Designing a minibinder against a Bacteroidota HTH hxlR-type protein

The target is an HTH hxlR-type domain-containing protein from Bacteroidota.

Target sequence: MSRIKETSTNFENKNFILSECNETFAISVIRGQWTLLLCCQISLGKKRFSELRTAIPNITDRMLAHELKRMEQNKLITRTVYKEVPLRVEYELTSIAKELIPILEELGAWGKRHRGEIAHNQMSK

Starting binder sequence: PSPYDPEDEEIALEALLDELGSILEESLGNAEEARRIADERAAGFYEEDRRRARDYVDLVLRALQ

This is the structural model for those sequences.
Amino acid sequence: MSRIKETSTNFENKNFILSECNETFAISVIRGQWTLLLCCQISLGKKRFSELRTAIPNITDRMLAHELKRMEQNKLITRTVYKEVPLRVEYELTSIAKELIPILEELGAWGKRHRGEIAHNQMSK
Amino acid sequence: PSPYDPEDEEIALEALLDELGSILEESLGNAEEARRIADERAAGFYEEDRRRARDYVDLVLRALQ
């Protein structure tokens, strides 16, 4: 007697489509403790490592370097090294990241509207 | 899973050199502060990179005089 599984071809196709959802991909690109904050700071005109470090309290140089490298790998920023004396290194948003800015502002507005209820429930115990 | 990454270290070192240069460009009188920052921030780097940071202050001082 053949065994009939719940995971028919149609069911597997639906799960495959859901697992490749564009929203999940977008989250994977922008999730990171500092990614969104760095996008914001660079969009406001910060472009030197020291400016970004100063604008983000408690970040270490190693954490900032790692996060900036990850953001460059995800094509959110470009890093330009001007090999002069003294050396100058600058960061800029890509066009891809500039498209994200208004989306992140709306996400922030949603967070602001619901922070009190969401955070209160997590702390009521 | 390793937190160490040589590329992260090079990015951080170049960022330190960028900062030291900016401090000295602002004023050559900042030389003692630049040396202190080089020593303080380079503590987490390999000894050769610490030497690079200290030598860099002198390089910039010569170039800007």
């Amino acid at each position: 007697m053949s065994r009939i599984k719940e995971t028919s071809t149609n069911f597997e196709n639906k799960n495959f489509i859901l697992s490749e959802c564009n929203e999940t991909f977008a989250i994977s690109v922008i999730r990171g403790q500092w990614t969104l904050l760095l996008c914001c700071q660079i969009s406001l005109g910060k472009k030197r490592f020291s400016e970004l470090r100063t604008a983000i309290p408690n970040i270490t140089d190693r954490m900032l370097a790692h996060e900036l490298k990850r953001m460059e790998q995800n094509k959110l920023i470009t890093r330009t090294v001007y090999k002069e004396v003294p050396l100058r290194v600058e960061y800029e948003l890509t066009s891809i990241a500039k498209e994200l800015i208004p989306i992140l502002e709306e996400l922030g507005a949603w967070g602001k509207r619901h922070r009190g209820e969401i955070a209160h429930n997590q702390m009521s115990k | 899973p390793s937190p160490y990454d040589p590329e992260d270290e090079e990015i951080a070192l170049e960022a330190l050199l960028d900062e030291l240069g900016s401090i000295l460009e602002e004023s050559l009188g900042n030389a003692e502060e630049a040396r202190r920052i080089a020593d303080e921030r380079a503590a987490g780097f390999y000894e050769e990179d610490r030497r690079r940071a200290r030598d860099y202050v002198d390089l910039v001082l010569r170039a800007l005089q």

All structures and binding changes here are computed predictions of how each variant meets the target, not measurements.

The first trial gives the binder tyrosine in place of Ala15, tryptophan in place of Tyr56, methionine in place of Leu59 and threonine in place of Leu64. This is expected to hurt binding greatly, so the starting design remains the parent sequence, the best so far. The variant cannot be placed reliably. Ala15, in the first helix, lies against the target's Phe49, where tyrosine may not fit, while Tyr56, in the third helix, hydrogen-bonds to the backbone of the target's Leu87.

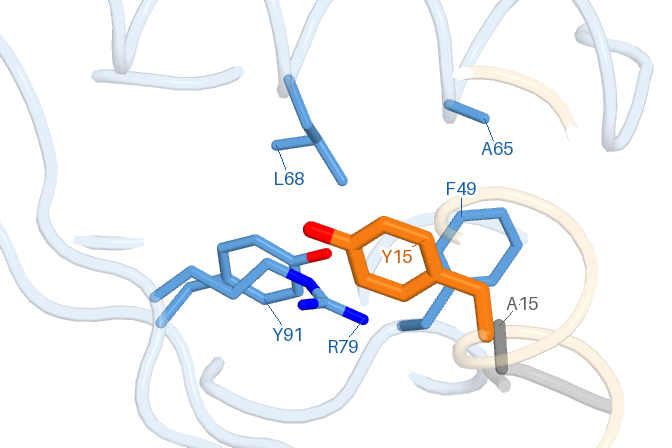
Tyrosine in place of Ala15, overlaid on the parent's pose near target Phe49, with the old side chain gray, the new orange and target residues blue. Throughout, dashed lines are the polar contacts of just the one model drawn; the text counts only contacts that most of the models share.

Trial 2 uses aspartate in place of Arg41 and leucine in place of Val60, and is expected to hurt badly. Arg41, in the second helix, sits near the like charge of the target's Arg53, and Val60 touches the target's Pro86. An acid at 41 looks sensible, but no trustworthy complex emerges to show what went wrong.

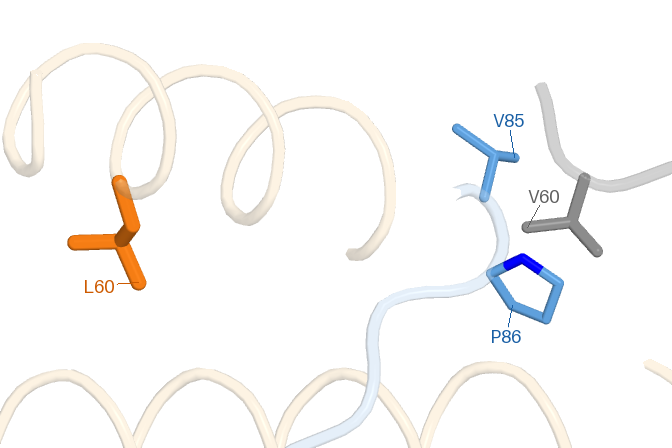
Leucine in place of Val60, overlaid on the parent's pose near target Val85 and Pro86.

Trial 3 combines histidine in place of Glu14, phenylalanine in place of Ala15, glutamine in place of Leu17 and phenylalanine in place of Tyr56. The set is expected to hurt severely, and its placement is uncertain. It removes the acid that pairs Glu14 with the target's Arg79, again puts a ring at 15, and deletes Tyr56's hydrogen-bonding hydroxyl.

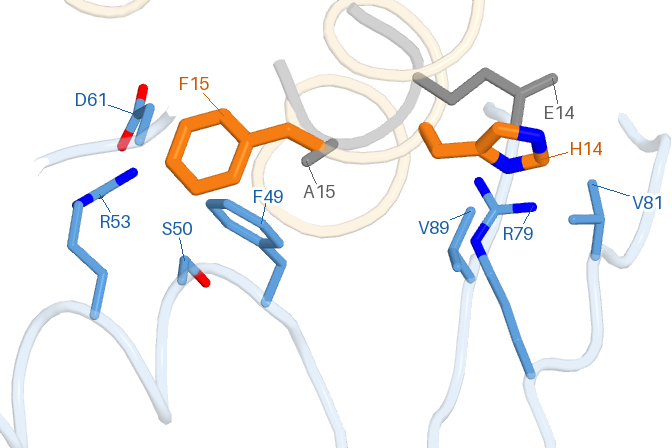
Histidine in place of Glu14 and phenylalanine in place of Ala15, overlaid on the parent's pose near target Phe49 and Arg79.

In trial 4, serine in place of Asp5 and asparagine in place of Asp49 are expected to help, and both enter the parent sequence. Position 5, in the opening loop, gives up a salt bridge to the target's Lys69, while 49 makes no lasting contact either way. The binder's Tyr4 and Ala63 now reach the target's Arg62 and Val85, respectively, though Glu9 loses its bridge to that arginine. The benefit may come from this resettling.

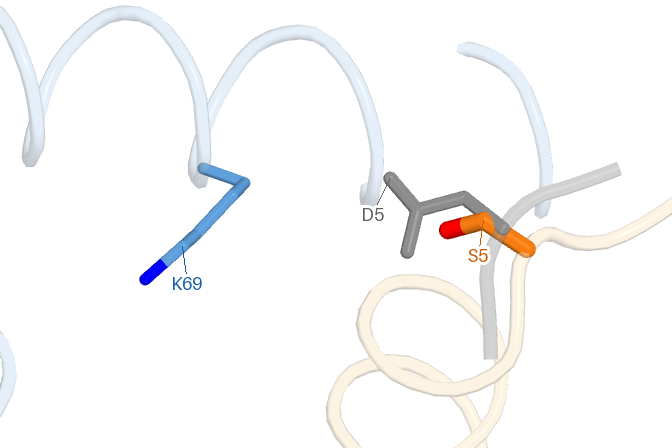
Serine in place of Asp5, with target Lys69.

Trial 5 brings isoleucine in place of Pro3, tyrosine in place of Glu7, alanine in place of Glu14 and proline in place of Ala15. These are expected to hurt sharply, leaving no dependable binding arrangement. The acids that paired with the target's Lys69 and Arg79 are gone, and proline, lacking a backbone amide hydrogen, may disrupt the first helix.

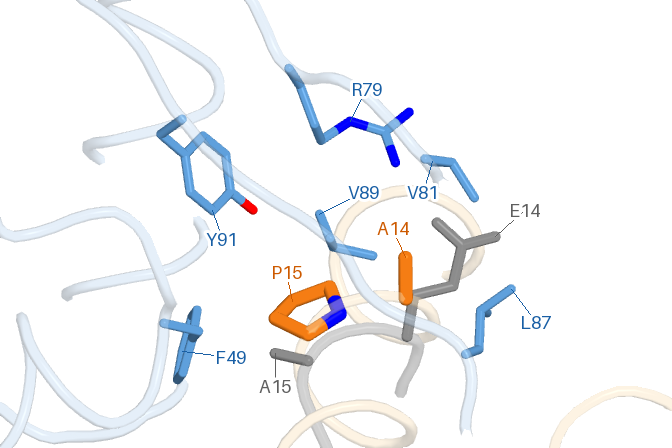
Alanine in place of Glu14 and proline in place of Ala15, near target Phe49 and Arg79.

Trial 6 has phenylalanine in place of both Tyr4 and Ala15, histidine in place of Tyr56 and glutamate in place of Leu59. Again the changes are expected to hurt greatly, with the binder's position unresolved. Crowding at the target's Phe49 and loss of Tyr56's backbone hydrogen bond are both plausible causes.

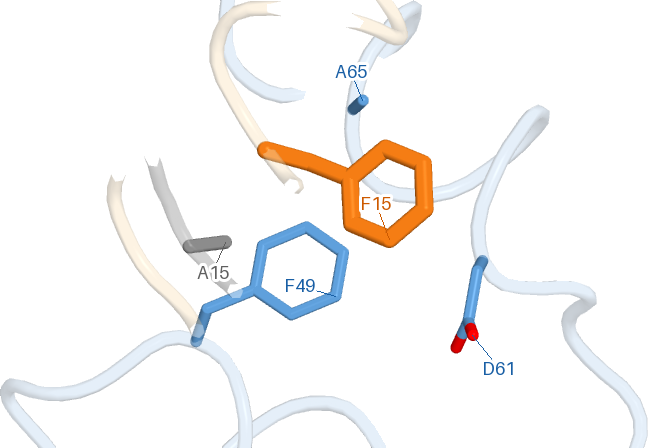
Phenylalanine in place of Ala15, with target Phe49, Asp61 and Ala65.

With aspartate in place of Pro3, Ser5 and Glu7, plus tryptophan in place of Ile11, trial 7 is expected to hurt considerably. Ile11 rested against the target's Ala65 and Lys69, whereas tryptophan spreads across Leu68, Lys69, Glu72, Arg79 and Tyr91. Asp5 regains its bridge to the target's Lys69, but the shorter Asp7 loses its own, and position 3 leaves the target's Arg62. Touching more surface need not mean fitting better.

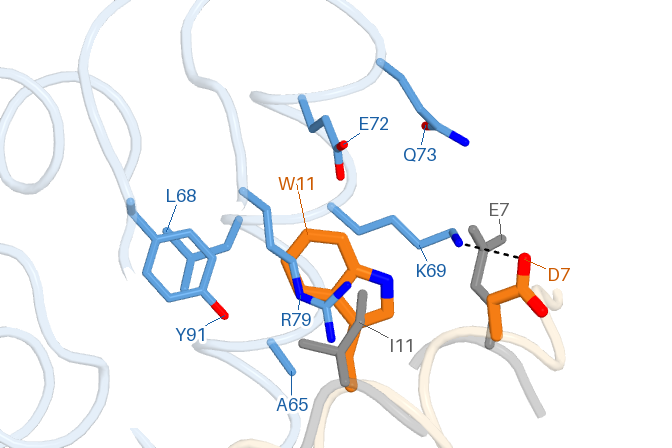
Tryptophan in place of Ile11 and aspartate in place of Glu7, with target Leu68, Lys69 and Tyr91.

Trial 8 introduces leucine in place of Glu14, glutamine in place of Leu17, arginine in place of Tyr46 and glutamate in place of Leu59. Together they are expected to help, and all are carried forward. Leu14 trades the salt bridge for light contact with the target's Arg79, Val81, Leu87 and Val89, a largely nonpolar patch that may suit it. Gln17 and Glu59 keep their predecessors' contacts with the target's Leu87 and Val85, and Arg46 stays clear of the interface. The binder's Tyr56 also settles against the target's Leu87.

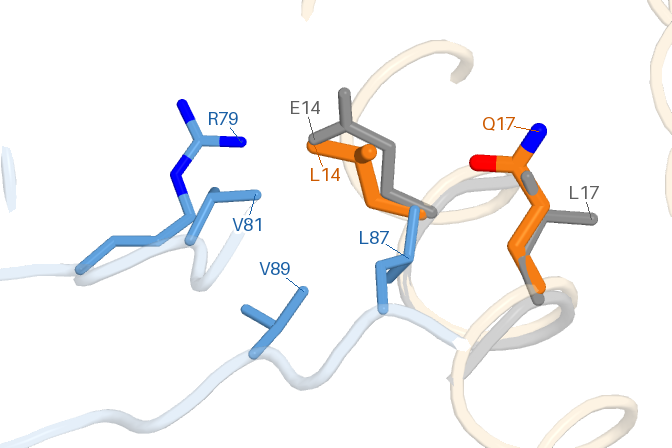
Leucine in place of Glu14 and glutamine in place of Leu17, with target Arg79, Val81, Leu87 and Val89.

Trial 9 tests methionine in place of Tyr4, alanine in place of Glu7, aspartate in place of Glu25 and phenylalanine in place of Tyr56. The combination is expected to hurt heavily, and yields no credible complex. It alters side chains touching the target's Arg62, Lys69 and Pro86, and again removes the hydroxyl at 56.

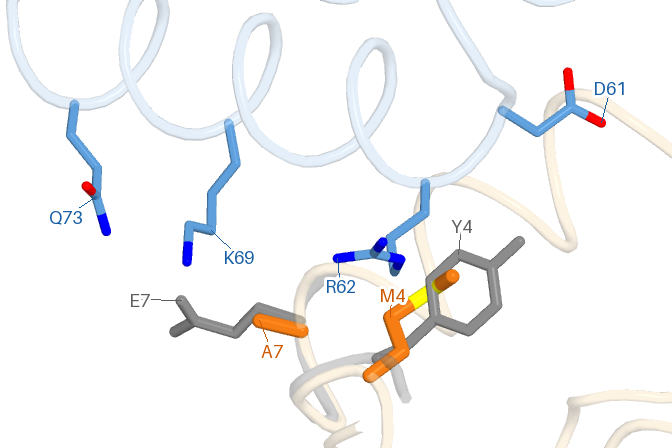
Methionine in place of Tyr4 and alanine in place of Glu7, overlaid on the parent's pose near target Arg62 and Lys69.

In trial 10, proline in place of Ser5, leucine in place of Gln17, alanine in place of Glu25 and isoleucine in place of Arg52 are expected to make little difference, so the parent sequence stands. Leu17 touches the target's Leu87 as glutamine did, and 5 and 52 make no lasting contact. Ala25 loses the target's Pro86, perhaps offset by the binder's Ile11 reaching the target's Phe49 and Leu68.

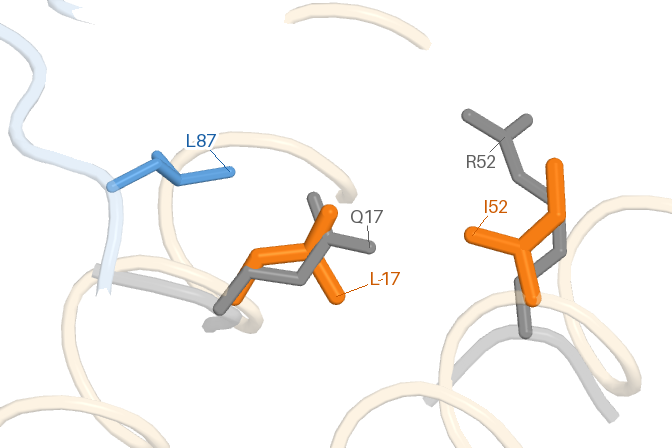
Leucine in place of Gln17 and isoleucine in place of Arg52, with target Leu87.

Trial 11 carries phenylalanine in place of Tyr4, arginine in place of Glu7, methionine in place of Gln17 and lysine in place of Asp18. It is expected to hurt drastically, with no reliable placement. Asp18 bridges to the target's Arg48 and hydrogen-bonds to the backbone of Val89, while Glu7 lies by the target's Lys69. Making both acids positive probably invites repulsion.

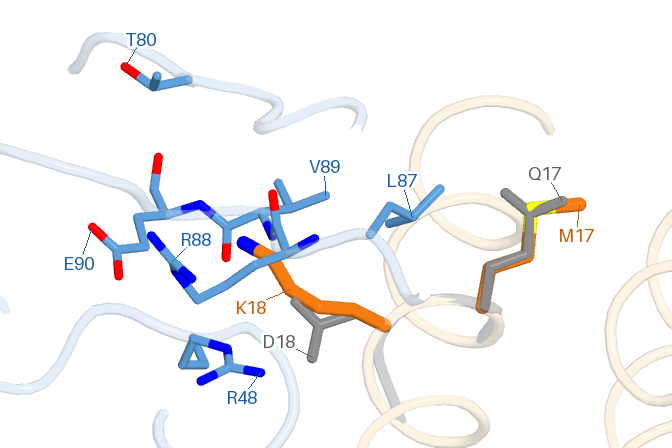
Lysine in place of Asp18 and methionine in place of Gln17, overlaid on the parent's pose near target Arg48, Leu87 and Val89.

Trial 12 takes glycine in place of Ala15, leucine in place of Glu25, proline in place of Leu28 and isoleucine in place of Arg52. This set is expected to help and joins the parent sequence. Gly15 only grazes the target's Phe49, which the binder's Ile11 now reaches, and Asp18 regains side contact with the target's Val89. Leu25 offers the target's Pro86 a nonpolar partner, while 28 and 52 stay off the interface. The binder's Arg41 loses a bridge to the target's Asp61. Shrinking position 15 may let the helix sit closer, although no trial isolates that effect.

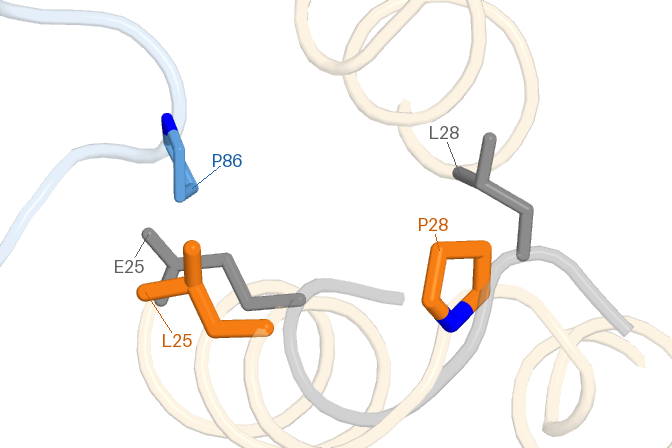
Leucine in place of Glu25 and proline in place of Leu28, with target Pro86.

Trial 13 makes tyrosine in place of Glu7, leucine in place of Ile11, glutamate in place of Arg41 and phenylalanine in place of Tyr56 its substitutions, and is expected to hurt substantially. Tyr7 still touches the target's Lys69, but Leu11 slips from the target's Phe49, Ala65 and Leu68 toward Arg79. Glu41 bridges to the target's Arg53 yet approaches the like charge of Asp61. Phe56 loses the backbone hydrogen bond, and the binder's Ser22 loses its bond to the target's Arg48. The losses apparently outweigh the gains.

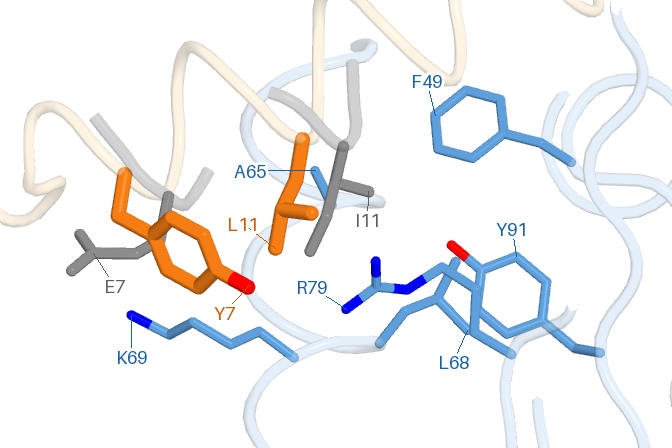
Leucine in place of Ile11 and tyrosine in place of Glu7, with target Phe49, Ala65, Leu68 and Lys69.

In trial 14, lysine in place of Tyr4, proline in place of Ile11, asparagine in place of Gln17 and glutamate in place of Asp18 are expected to hurt greatly. The binding arrangement becomes uncertain. Lysine brings positive charge toward the target's Arg62, proline may distort the helix at a central nonpolar contact, and glutamate may be too long to reproduce Asp18's bonds.

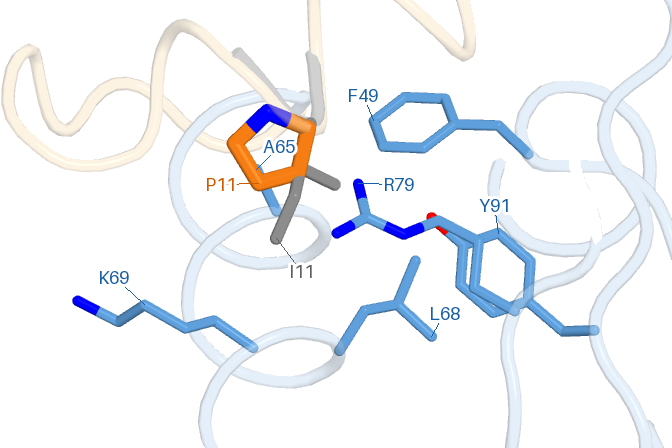
Proline in place of Ile11, overlaid on the parent's pose near target Phe49, Ala65 and Leu68.

Trial 15, with isoleucine in place of Pro3, threonine in place of Glu7, phenylalanine in place of Leu25 and leucine in place of Ala63, is expected to hurt severely. The original residues touch the target's Arg62, Lys69, Pro86 and Val85, respectively. Larger groups at 25 and 63 might crowd the target's loop, but there is no dependable structure to check.

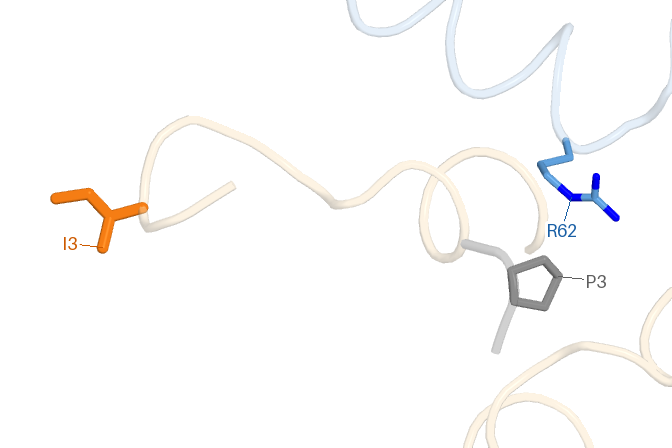
Isoleucine in place of Pro3, overlaid on the parent's pose near target Arg62.

Aspartate in place of Glu7 and leucine in place of Val60 make up trial 16, which is expected to hurt, though less severely. Leu60 still meets the target's Pro86, but Asp7 only brushes the target's Lys69. The binder's Asp8 loses close contact with the target's Ala65 and Lys69, and Ile11 leaves the target's Phe49, suggesting that the first helix loosens.

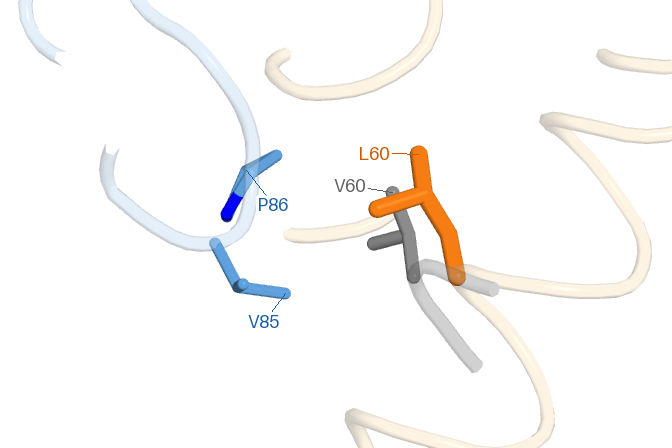
Leucine in place of Val60, with target Val85 and Pro86.

Trial 17 sets serine in place of Gly15, glutamine in place of Glu19, alanine in place of Gly21 and asparagine in place of Ser22. Modest as they look, these are expected to hurt badly, and the complex is poorly defined. Glutamine cannot keep Glu19's salt bridge to the target's Arg53, and asparagine may not preserve Ser22's hydrogen bond to the target's Arg48.

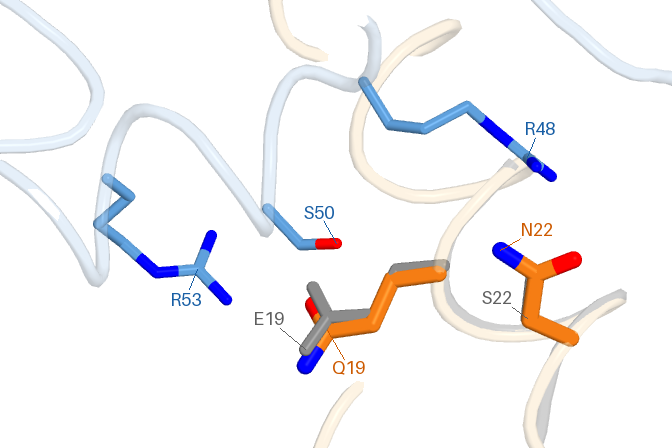
Glutamine in place of Glu19 and asparagine in place of Ser22, overlaid on the parent's pose near target Arg48, Ser50 and Arg53.

In trial 18, serine in place of Tyr4 and leucine in place of Asp18 are expected to hurt greatly, leaving no convincing placement. Serine removes the ring lying against the target's Arg62. Leucine resembles aspartate in shape, but its side chain can neither pair with the target's Arg48 nor form hydrogen bonds.

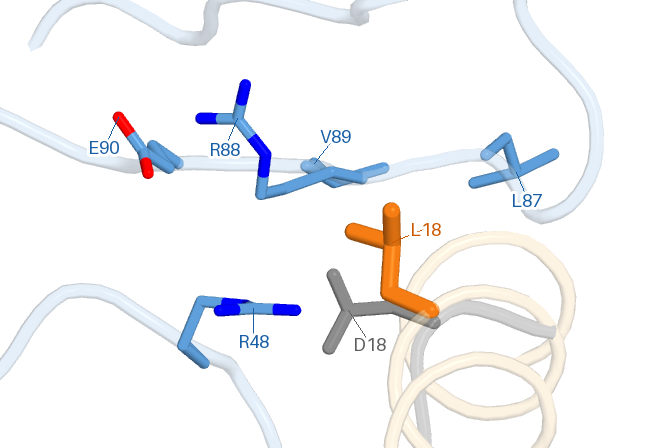
Leucine in place of Asp18, overlaid on the parent's pose near target Arg48 and Val89.

Trial 19 places leucine in place of Gly15 and proline in place of Glu59, a pair expected to hurt sharply. No reliable complex results. Leucine may crowd the target's Phe49, while proline could bend the third helix where it skims the target's Val85.

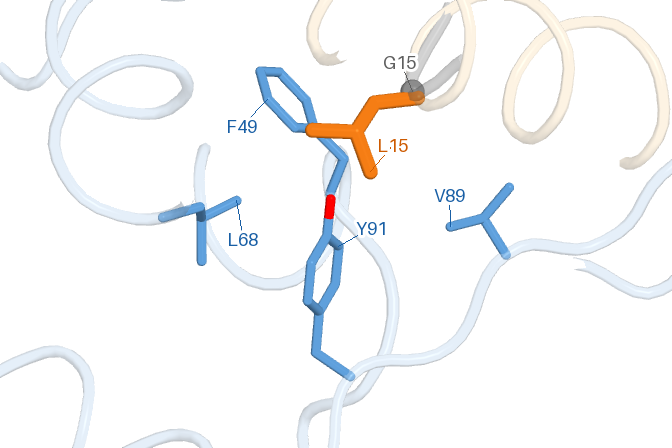
Leucine in place of Gly15, overlaid on the parent's pose near target Phe49, Leu68, Val89 and Tyr91.

The best design is that of trial 12, which also carries the substitutions of trials 4 and 8. It is predicted to bind far better than the start, with a confidently modelled interface.

Final binder sequence: PSPYSPEDEEIALLGLQDELGSILLESPGNAEEARRIADERAAGFREENRRIARDYVDEVLRALQ

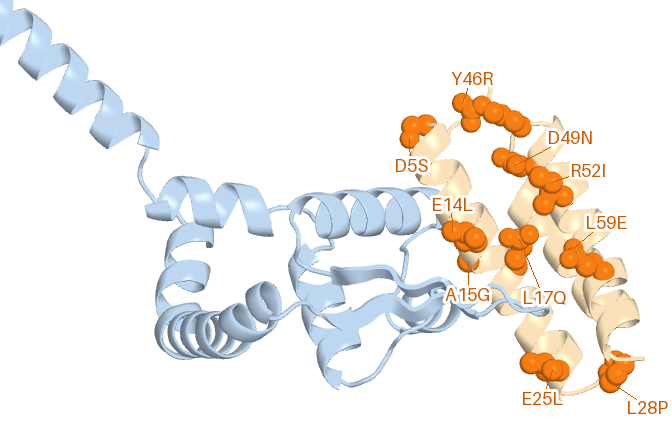
The final complex, with the target pale blue, the binder pale orange and side chains that differ from the start as orange spheres.

Because substitutions came in groups, lessons about single positions are inferences. The predictions favor a first helix carrying Ile11 against the target's Phe49, Ala65, Leu68 and Lys69, with glycine or alanine at 15. They favor acids facing the target's positive residues: Glu7 and Asp8 by Lys69, Asp18 by Arg48 and Glu19 by Arg53, with Ser22 also bonding to Arg48. The binder's Pro3 and Tyr4 cover the target's Arg62, and leucine suits 14, beside the target's Arg79.

Along the target's loop from Val85 to Leu87, the predictions favor modest nonpolar side chains in Leu25, Val60 and Ala63, together with Tyr56 for its hydrogen bond to the backbone. Binder positions 5, 17 and 52 appear more tolerant. The things to avoid are bulk at 15, prolines within the contacting helices, positive charge at 7 or 18, and even conservative replacements of Glu7, Ile11, Asp18 or Tyr56.